Researcher: The target is TusB, a sulfurtransferase complex subunit from Gammaproteobacteria. Its site spans helices, loops and a short stretch of strand.

Target sequence: MNSQRNRESCLHLLAAAGGEARQACLANCRAGDTLLLLDTGVIQLPGAEGALAGADADRVCFLAADLRAHGLESVAAGAGFEVVDDTEFPELLRRHPHCVTWT

Starting antibody Fv: VH: EVQLVESGGGLVQPGRSLRLSCAASGFNLRSVAVHWVRQAPGKGLEWVSGIGSFSPRTDYADSVKGRFTISRDNAKNSLYLQMNSLRAEDTALYYCAKYQLDLNDEDYLKAYWGQGTLVTVSS VL: DIQMTQSPSSLSASVGDRVTITCRASQSIGSFLNWFQHKPGKAPKLLIYGATNLASGVPSRFSGSGSGTDFTLTISSLQPEDFATYYCQQYSNNGPRTFGQGTKLEIK

Predicted complex (target, then binder):
Amino acid sequence: MNSQRNRESCLHLLAAAGGEARQACLANCRAGDTLLLLDTGVIQLPGAEGALAGADADRVCFLAADLRAHGLESVAAGAGFEVVDDTEFPELLRRHPHCVTWT
Amino acid sequence: EVQLVESGGGLVQPGRSLRLSCAASGFNLRSVAVHWVRQAPGKGLEWVSGIGSFSPRTDYADSVKGRFTISRDNAKNSLYLQMNSLRAEDTALYYCAKYQLDLNDEDYLKAYWGQGTLVTVSS
Amino acid sequence: DIQMTQSPSSLSASVGDRVTITCRASQSIGSFLNWFQHKPGKAPKLLIYGATNLASGVPSRFSGSGSGTDFTLTISSLQPEDFATYYCQQYSNNGPRTFGQGTKLEIK
Repeated sequence: MNSQRNRESCLHLLAAAGGEARQACLANCRAGDTLLLLDTGVIQLPGAEGALAGADADRVCFLAADLRAHGLESVAAGAGFEVVDDTEFPELLRRHPHCVTWT
Repeated sequence: EVQLVESGGGLVQPGRSLRLSCAASGFNLRSVAVHWVRQAPGKGLEWVSGIGSFSPRTDYADSVKGRFTISRDNAKNSLYLQMNSLRAEDTALYYCAKYQLDLNDEDYLKAYWGQGTLVTVSS
Repeated sequence: DIQMTQSPSSLSASVGDRVTITCRASQSIGSFLNWFQHKPGKAPKLLIYGATNLASGVPSRFSGSGSGTDFTLTISSLQPEDFATYYCQQYSNNGPRTFGQGTKLEIK
């Protein structure tokens, strides 16, 4: 209880399409955290409903520019995944005292 | 099989409250976006409220903001719409809907809808 | 909320006709637009997402075009089963998913 009040939240940046980086990222997500998929990590959008179900993060989102680069932005938004643009990304960084990149 | 089944509709007086339920089966509600959409008699479709995939964010139409609350119970795999301060113009058939990627058909987007539950607000 | 205005409100056409329905957004929504088909007594059916992409199982006679504020649904050769009301819906991020008022398509 007290340790949870003092835990500072983390922004997890997952830039890998799978493998050990993804597994380690998901294993380290905790309540209060945000998981942001970016770079080639956005190609995990297909299957994300099952593959990311185990993440304990409060929020999972995808970077708009990287989705667009892979032709996935319209379908991600249409399916109702949270899509973060360049104006929202700095706000995520400010909201979370810690930031970890998984590659 | 993917199914969405709405319930909780009925006749209610203006100013009262009603809670709609949408029981989901064949998929995990946390991992998909889910929405309430309504159709008043003789009118078109109106989006009411939604929750995104893997997200606590909720959104509401201006016509219901402050009166309606959408929520999701992942343990019961159910979506709810708490409707307070009901008005005659809230009379409608209320649908629960979800959007989903269909990986088997080359990443096509699919929409699934329930059959709807009727809410009548009348004195 | 973003307002979506469809035109026309209703139209009549014959089997085989080319039909177009337009939708205008009160502000730019990029390409974040769905088209739905709704028949009495049935759930709405998604036809087009992202302004131009056919949804699963939708016949190729349906097509969508446009971006920004002006969008069009086209049925290239109308079939008897296309009798329905058609709705556009915007889904630009950070907001409600607003429907247009609908276009009722009747066969002559």

Modeller: All structures and outcomes here are computed, not measured in an assay. Numbering is sequential along each chain, and residues without a heavy-chain or light-chain label are the target's.

Researcher: Heavy-chain S53 bonds backbone to backbone with G80 and touches F81, while heavy-chain P56 meets R59. What does S53D+P56G do there?

Modeller: It is predicted to bind worse than the start. The G80 bond and R59 contact disappear, as does heavy-chain F54's bond to V60, suggesting a displaced loop.

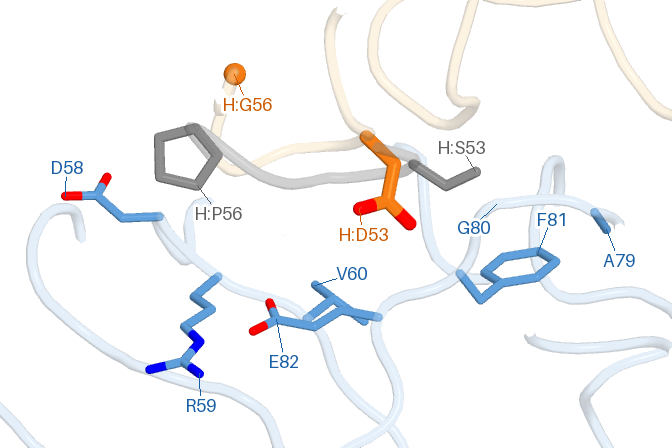
Heavy-chain S53D+P56G near R59, G80 and F81, with old side chains gray, new ones orange and target residues blue. These views use one predicted model apiece and draw its polar contacts as dashes; the description keeps to bonds found in a majority of the models.

Researcher: And heavy-chain R30W + light-chain Y49L+G50T+N93M? The arginine hydrogen-bonds to the A53, A55 and A57 backbones, the tyrosine touches V75, the glycine grazes S74, and the asparagine lacks steady contacts.

Modeller: This is inferior by the score. Threonine bonds to S74, but tryptophan only brushes the target, so the lost arginine bonds may outweigh the gains.

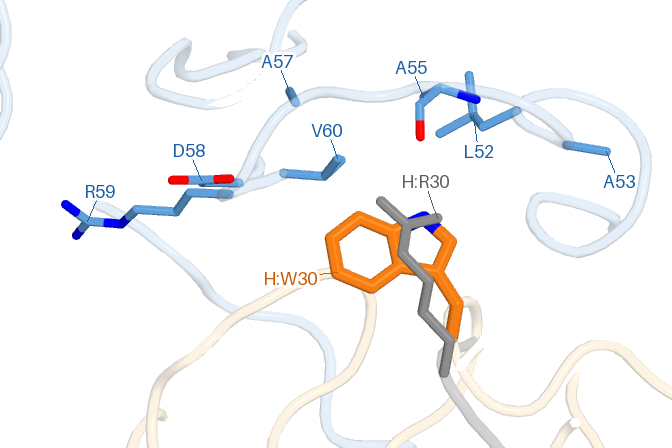
Heavy-chain R30W near A53, A55 and A57.

Researcher: What about heavy-chain A33V + light-chain N93L, where only the alanine has a contact, G80?

Modeller: Predicted binding is worse. Valine adds A79 and leucine reaches E73, A77 and V83, but bonds to the A53 and S74 backbones vanish elsewhere, perhaps through crowding.

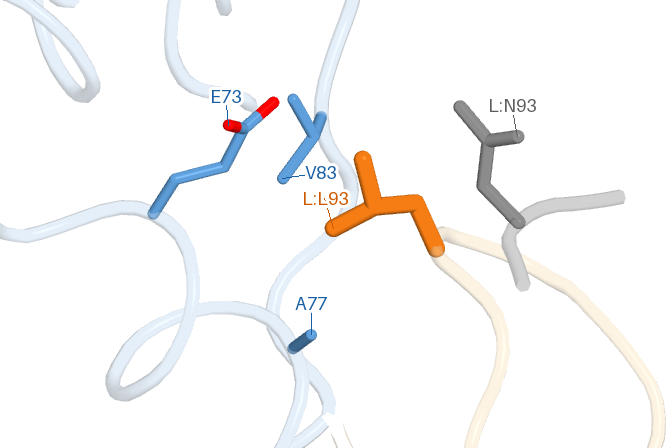
Light-chain N93L near E73, A77 and V83.

Researcher: Heavy-chain S31N+L103A changes a serine against E49 and a leucine against P46 and G47.

Modeller: The prediction is about the same. Asparagine bonds to the E49 backbone, possibly offsetting the packing that alanine gives up.

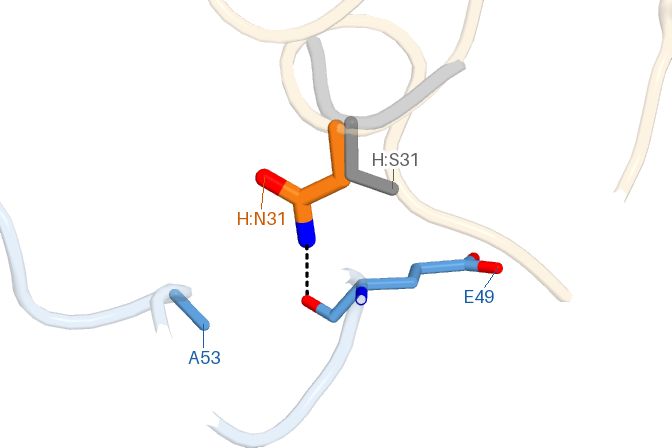
Heavy-chain S31N near E49 and A53.

Researcher: Heavy-chain L103E + light-chain Y49I replaces that same leucine and the tyrosine on V75.

Modeller: It comes out roughly level. Glutamate keeps the leucine's contacts and isoleucine makes none, so neither original side chain seems essential.

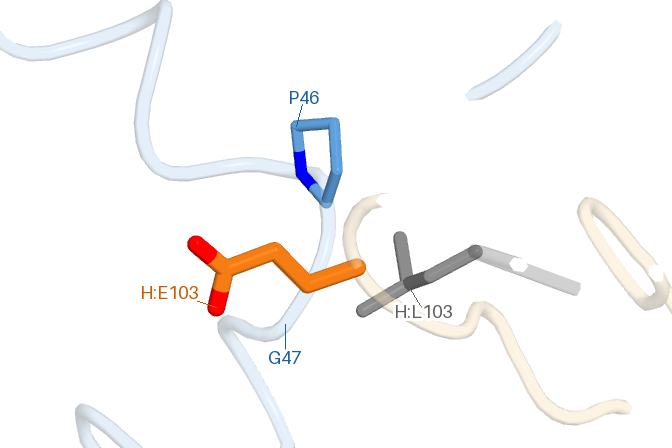
Heavy-chain L103E near P46 and G47.

Researcher: Consider heavy-chain F54L+Y99I+L101K + light-chain R97L. The phenylalanine lies among E49, L52, A53, V60 and F81, the tyrosine on A79, and the leucine on L45, V75 and A79. The arginine bonds to the A77 and G78 backbones.

Modeller: It is predicted to bind far worse, and the antibody shifts. The tyrosine and arginine contacts go, and lysine offers only a backbone bond to G78. Losing several supports together probably unseats the antibody.

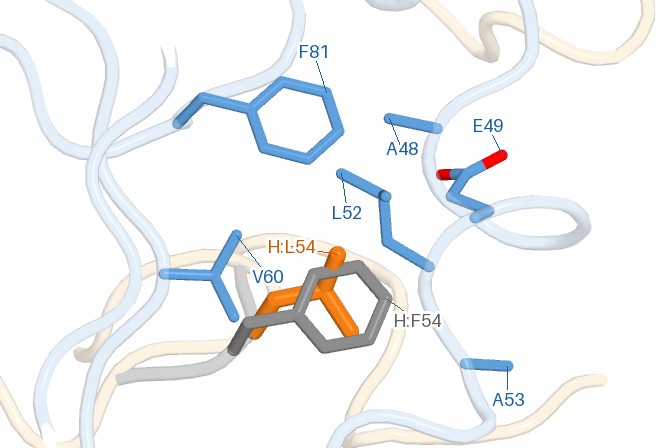
Heavy-chain F54L near L52, V60 and F81.

Researcher: Heavy-chain S31V+S53T+F54Y+L109V alters the serines at E49 and G80, that phenylalanine, and a leucine on V75, G78 and A79.

Modeller: By the score, it is inferior. Tyrosine bonds to the L52 and A53 backbones, but the backbone-to-backbone bonds with G80 and V60 go, and heavy-chain V109 reaches only V75. Either loss could matter.

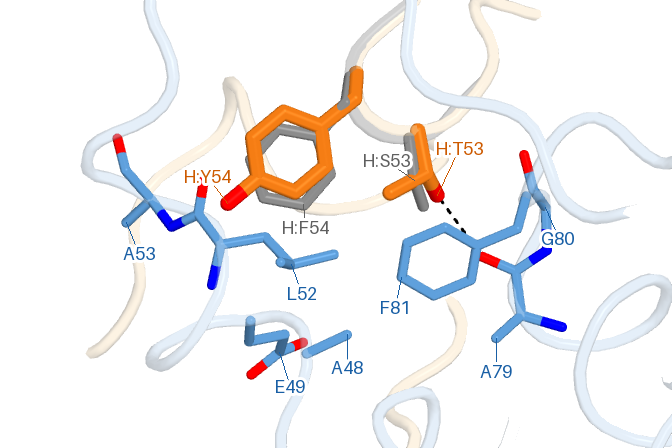
Heavy-chain S53T+F54Y near L52, A53 and G80.

Researcher: What if heavy-chain S53P+F54G replaces the residues pairing with G80 and V60?

Modeller: It is predicted to bind worse. Proline just grazes G80 and glycine loses contact, plausibly because one lacks a backbone NH and the other a side chain.

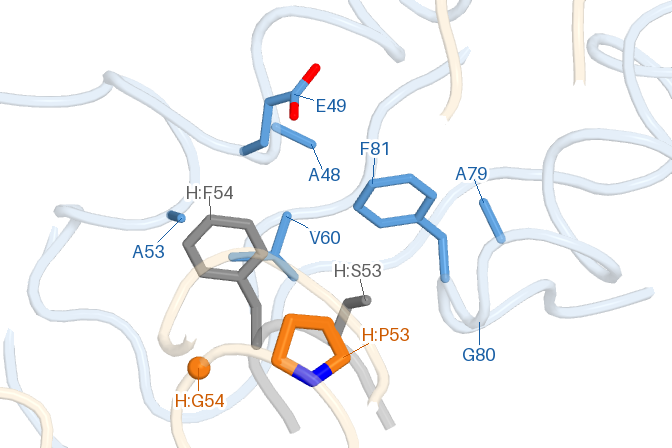
Heavy-chain S53P+F54G near V60, G80 and F81.

Researcher: And heavy-chain S31K+A33W+F54I + light-chain F32H? The originals touch E49, G80, the patch around V60, and E73 with A77, respectively.

Modeller: That is far inferior by the score. Isoleucine moves to D58 and R59, and bonds to A53, A57 and G80 break. Tryptophan's bulk at G80 may contribute, though nothing isolates it.

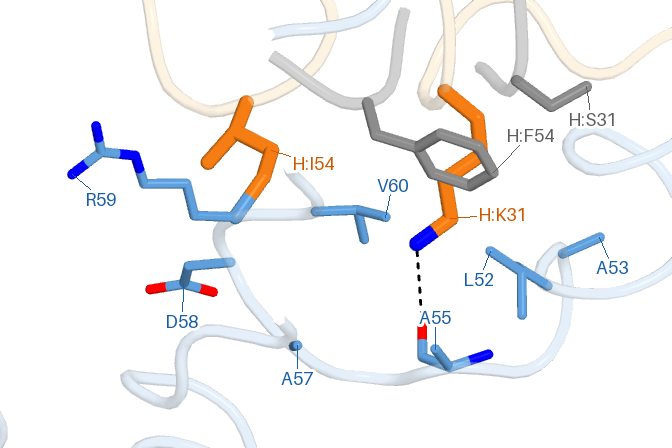
Heavy-chain S31K+F54I near A53, D58 and R59, with the old binder laid onto the new pose.

Researcher: Heavy-chain L103Y + light-chain G50L enlarges the leucine on P46 and G47 and the glycine skimming S74.

Modeller: Modelled binding is worse. Tyrosine keeps the contacts, while the new leucine finds none. Contacts elsewhere are both gained and lost, leaving the cause unclear.

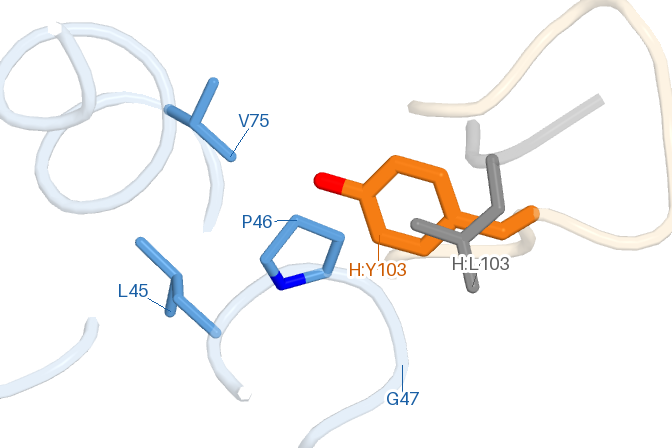
Heavy-chain L103Y near P46 and G47.

Researcher: How does heavy-chain Y99G+L101W fare, given that both originals touch A79?

Modeller: It roughly ties with the running best. Glycine touches nothing, but tryptophan covers V75, G78 and A79, apparently standing in for heavy-chain L109, which loses them.

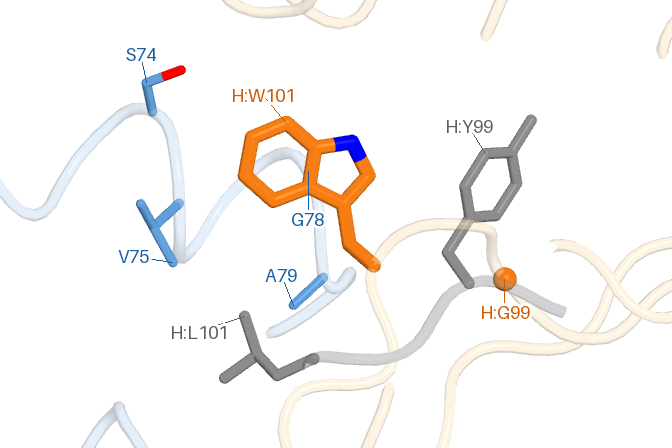
Heavy-chain Y99G+L101W near V75, G78 and A79, with the old binder laid onto the new pose.

Researcher: Heavy-chain F54L + light-chain S31D changes the phenylalanine at V60 and a serine with no stable partner.

Modeller: This is predicted to bind better and becomes the running best. Leucine keeps L52, A53 and the V60 backbone bond, while aspartate skims S74. Heavy-chain S55 now bonds to E82, and heavy-chain R57 forms a salt bridge with E88. The smaller side chain may let the loop settle, so its earlier setback probably reflects the accompanying mutations.

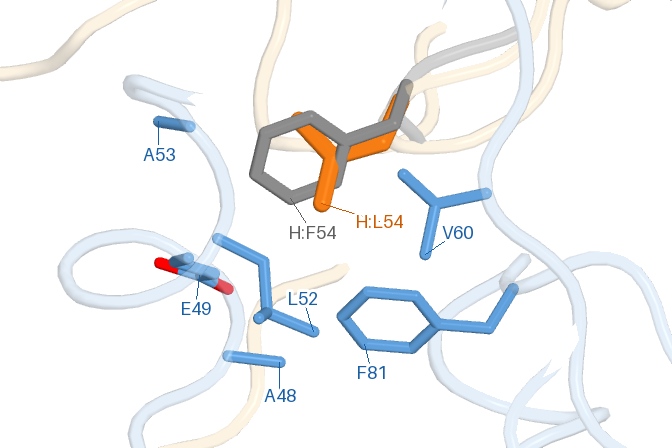
Heavy-chain F54L near L52, A53 and V60.

Researcher: From there, heavy-chain P56N+Y108N replaces the proline on R59 and a tyrosine without steady contacts.

Modeller: The variant is inferior by the score. Heavy-chain N56 pairs with the D58 backbone, but the new E82 and E88 links break. Proline's rigidity may help position its neighbours.

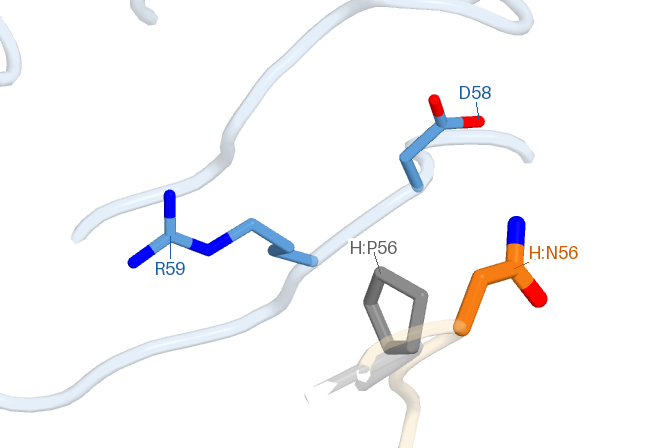
Heavy-chain P56N near D58 and R59.

Researcher: And heavy-chain Y99F + light-chain D31N, at the A79 contact and the faint S74 one?

Modeller: Little changes in the prediction. Both contacts persist, suggesting the hydroxyl and the charge are dispensable.

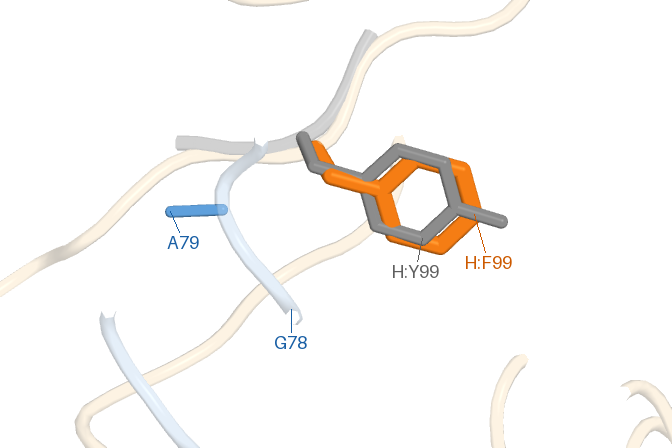
Heavy-chain Y99F near G78 and A79.

Researcher: Heavy-chain S53A+S55I swaps the serines bonded to G80 and E82.

Modeller: It is predicted to bind worse. Alanine keeps its backbone bond, but isoleucine turns to D58, R59 and V60, and heavy-chain R30 loses bonds. The isoleucine, whose side chain cannot hydrogen-bond to E82, is the likelier cause.

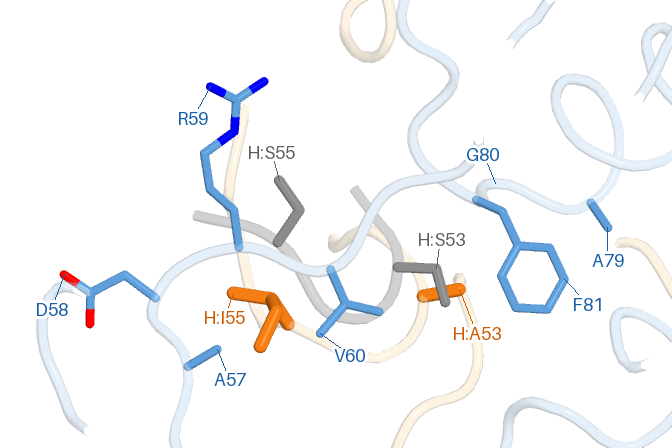
Heavy-chain S53A+S55I near R59, V60 and G80.

Researcher: What of light-chain N94M+R97Y? The asparagine touches E82 and bonds to V83, and the arginine bonds to A77 and G78.

Modeller: It is about even by the score. Methionine rests on A77 and V83 and tyrosine retains the A77 bond, perhaps balancing the loss of heavy-chain R57's salt bridges.

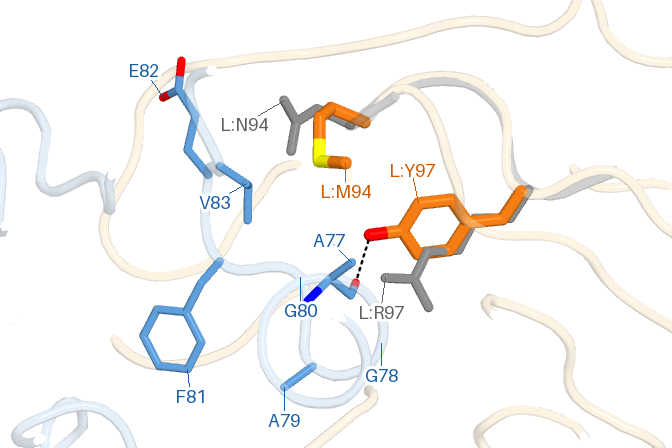
Light-chain N94M+R97Y near A77, G78 and V83.

Researcher: Heavy-chain G52A + light-chain N93L changes a glycine grazing G80 and an unengaged asparagine.

Modeller: It is superior by the score, and both mutations carry forward. Alanine only brushes G80 and E82, while leucine covers E73, A77 and V83. That packing probably helps, although it is not enough alongside heavy-chain A33V in the starting design.

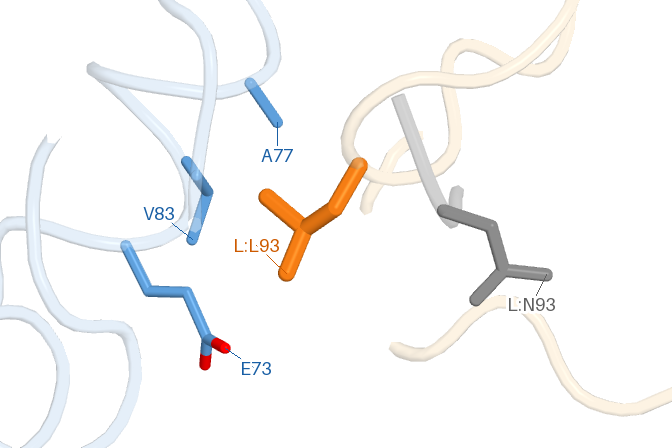
Light-chain N93L near E73, A77 and V83.

Researcher: And heavy-chain V32H+A33S+S53A+L103T? These touch E49, G80, G80 with F81, and P46, respectively.

Modeller: Predicted binding is better, and all four are kept. Histidine and alanine preserve the old contacts, threonine skims G47, and serine adds a hydrogen bond to the A79 backbone. A small hydroxyl fitting a tight space may explain the gain, but no variant isolates it.

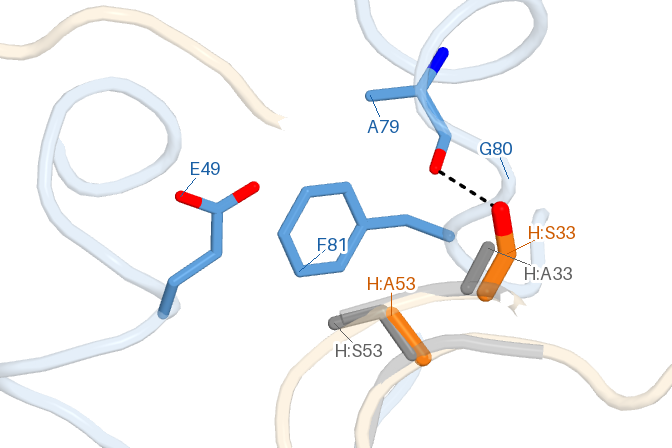
Heavy-chain A33S+S53A near A79, G80 and F81.

Researcher: Which design is best overall?

Modeller: That one, carrying heavy-chain V32H+A33S+G52A+S53A+F54L+L103T + light-chain S31D+N93L. It is predicted to bind far better than the start, with a confidently modelled interface.

Final sequence: VH: EVQLVESGGGLVQPGRSLRLSCAASGFNLRSHSVHWVRQAPGKGLEWVSGIAALSPRTDYADSVKGRFTISRDNAKNSLYLQMNSLRAEDTALYYCAKYQLDTNDEDYLKAYWGQGTLVTVSS VL: DIQMTQSPSSLSASVGDRVTITCRASQSIGDFLNWFQHKPGKAPKLLIYGATNLASGVPSRFSGSGSGTDFTLTISSLQPEDFATYYCQQYSLNGPRTFGQGTKLEIK

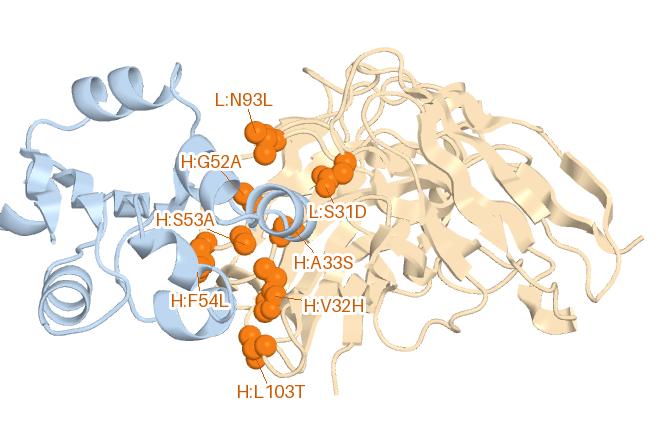
The final complex, with the target pale blue, the binder pale orange and changed side chains as orange spheres.

Researcher: So what does this target want?

Modeller: The predictions favor hydrogen bonds to its exposed backbone, surrounded by moderate nonpolar packing. On the heavy chain, that means arginine at 30, small residues at 33 and 53 beside the target's G80, and leucine at 54 against its L52 and V60. Heavy-chain S55, P56 and R57 appear to present polar groups to E82 and E88, while heavy-chain 101 suits a hydrophobic side chain over A79. Light-chain Y91, L93 and R97 cover the stretch from E73 to V83, though the arginine appears replaceable, as does heavy-chain L103.

The predictions disfavor variants that break backbone pairing with V60 or G80, put bulk at heavy-chain 33, or strip several contacts around A79 without replacing them. Because these mutations come in combinations, each preference remains an inference.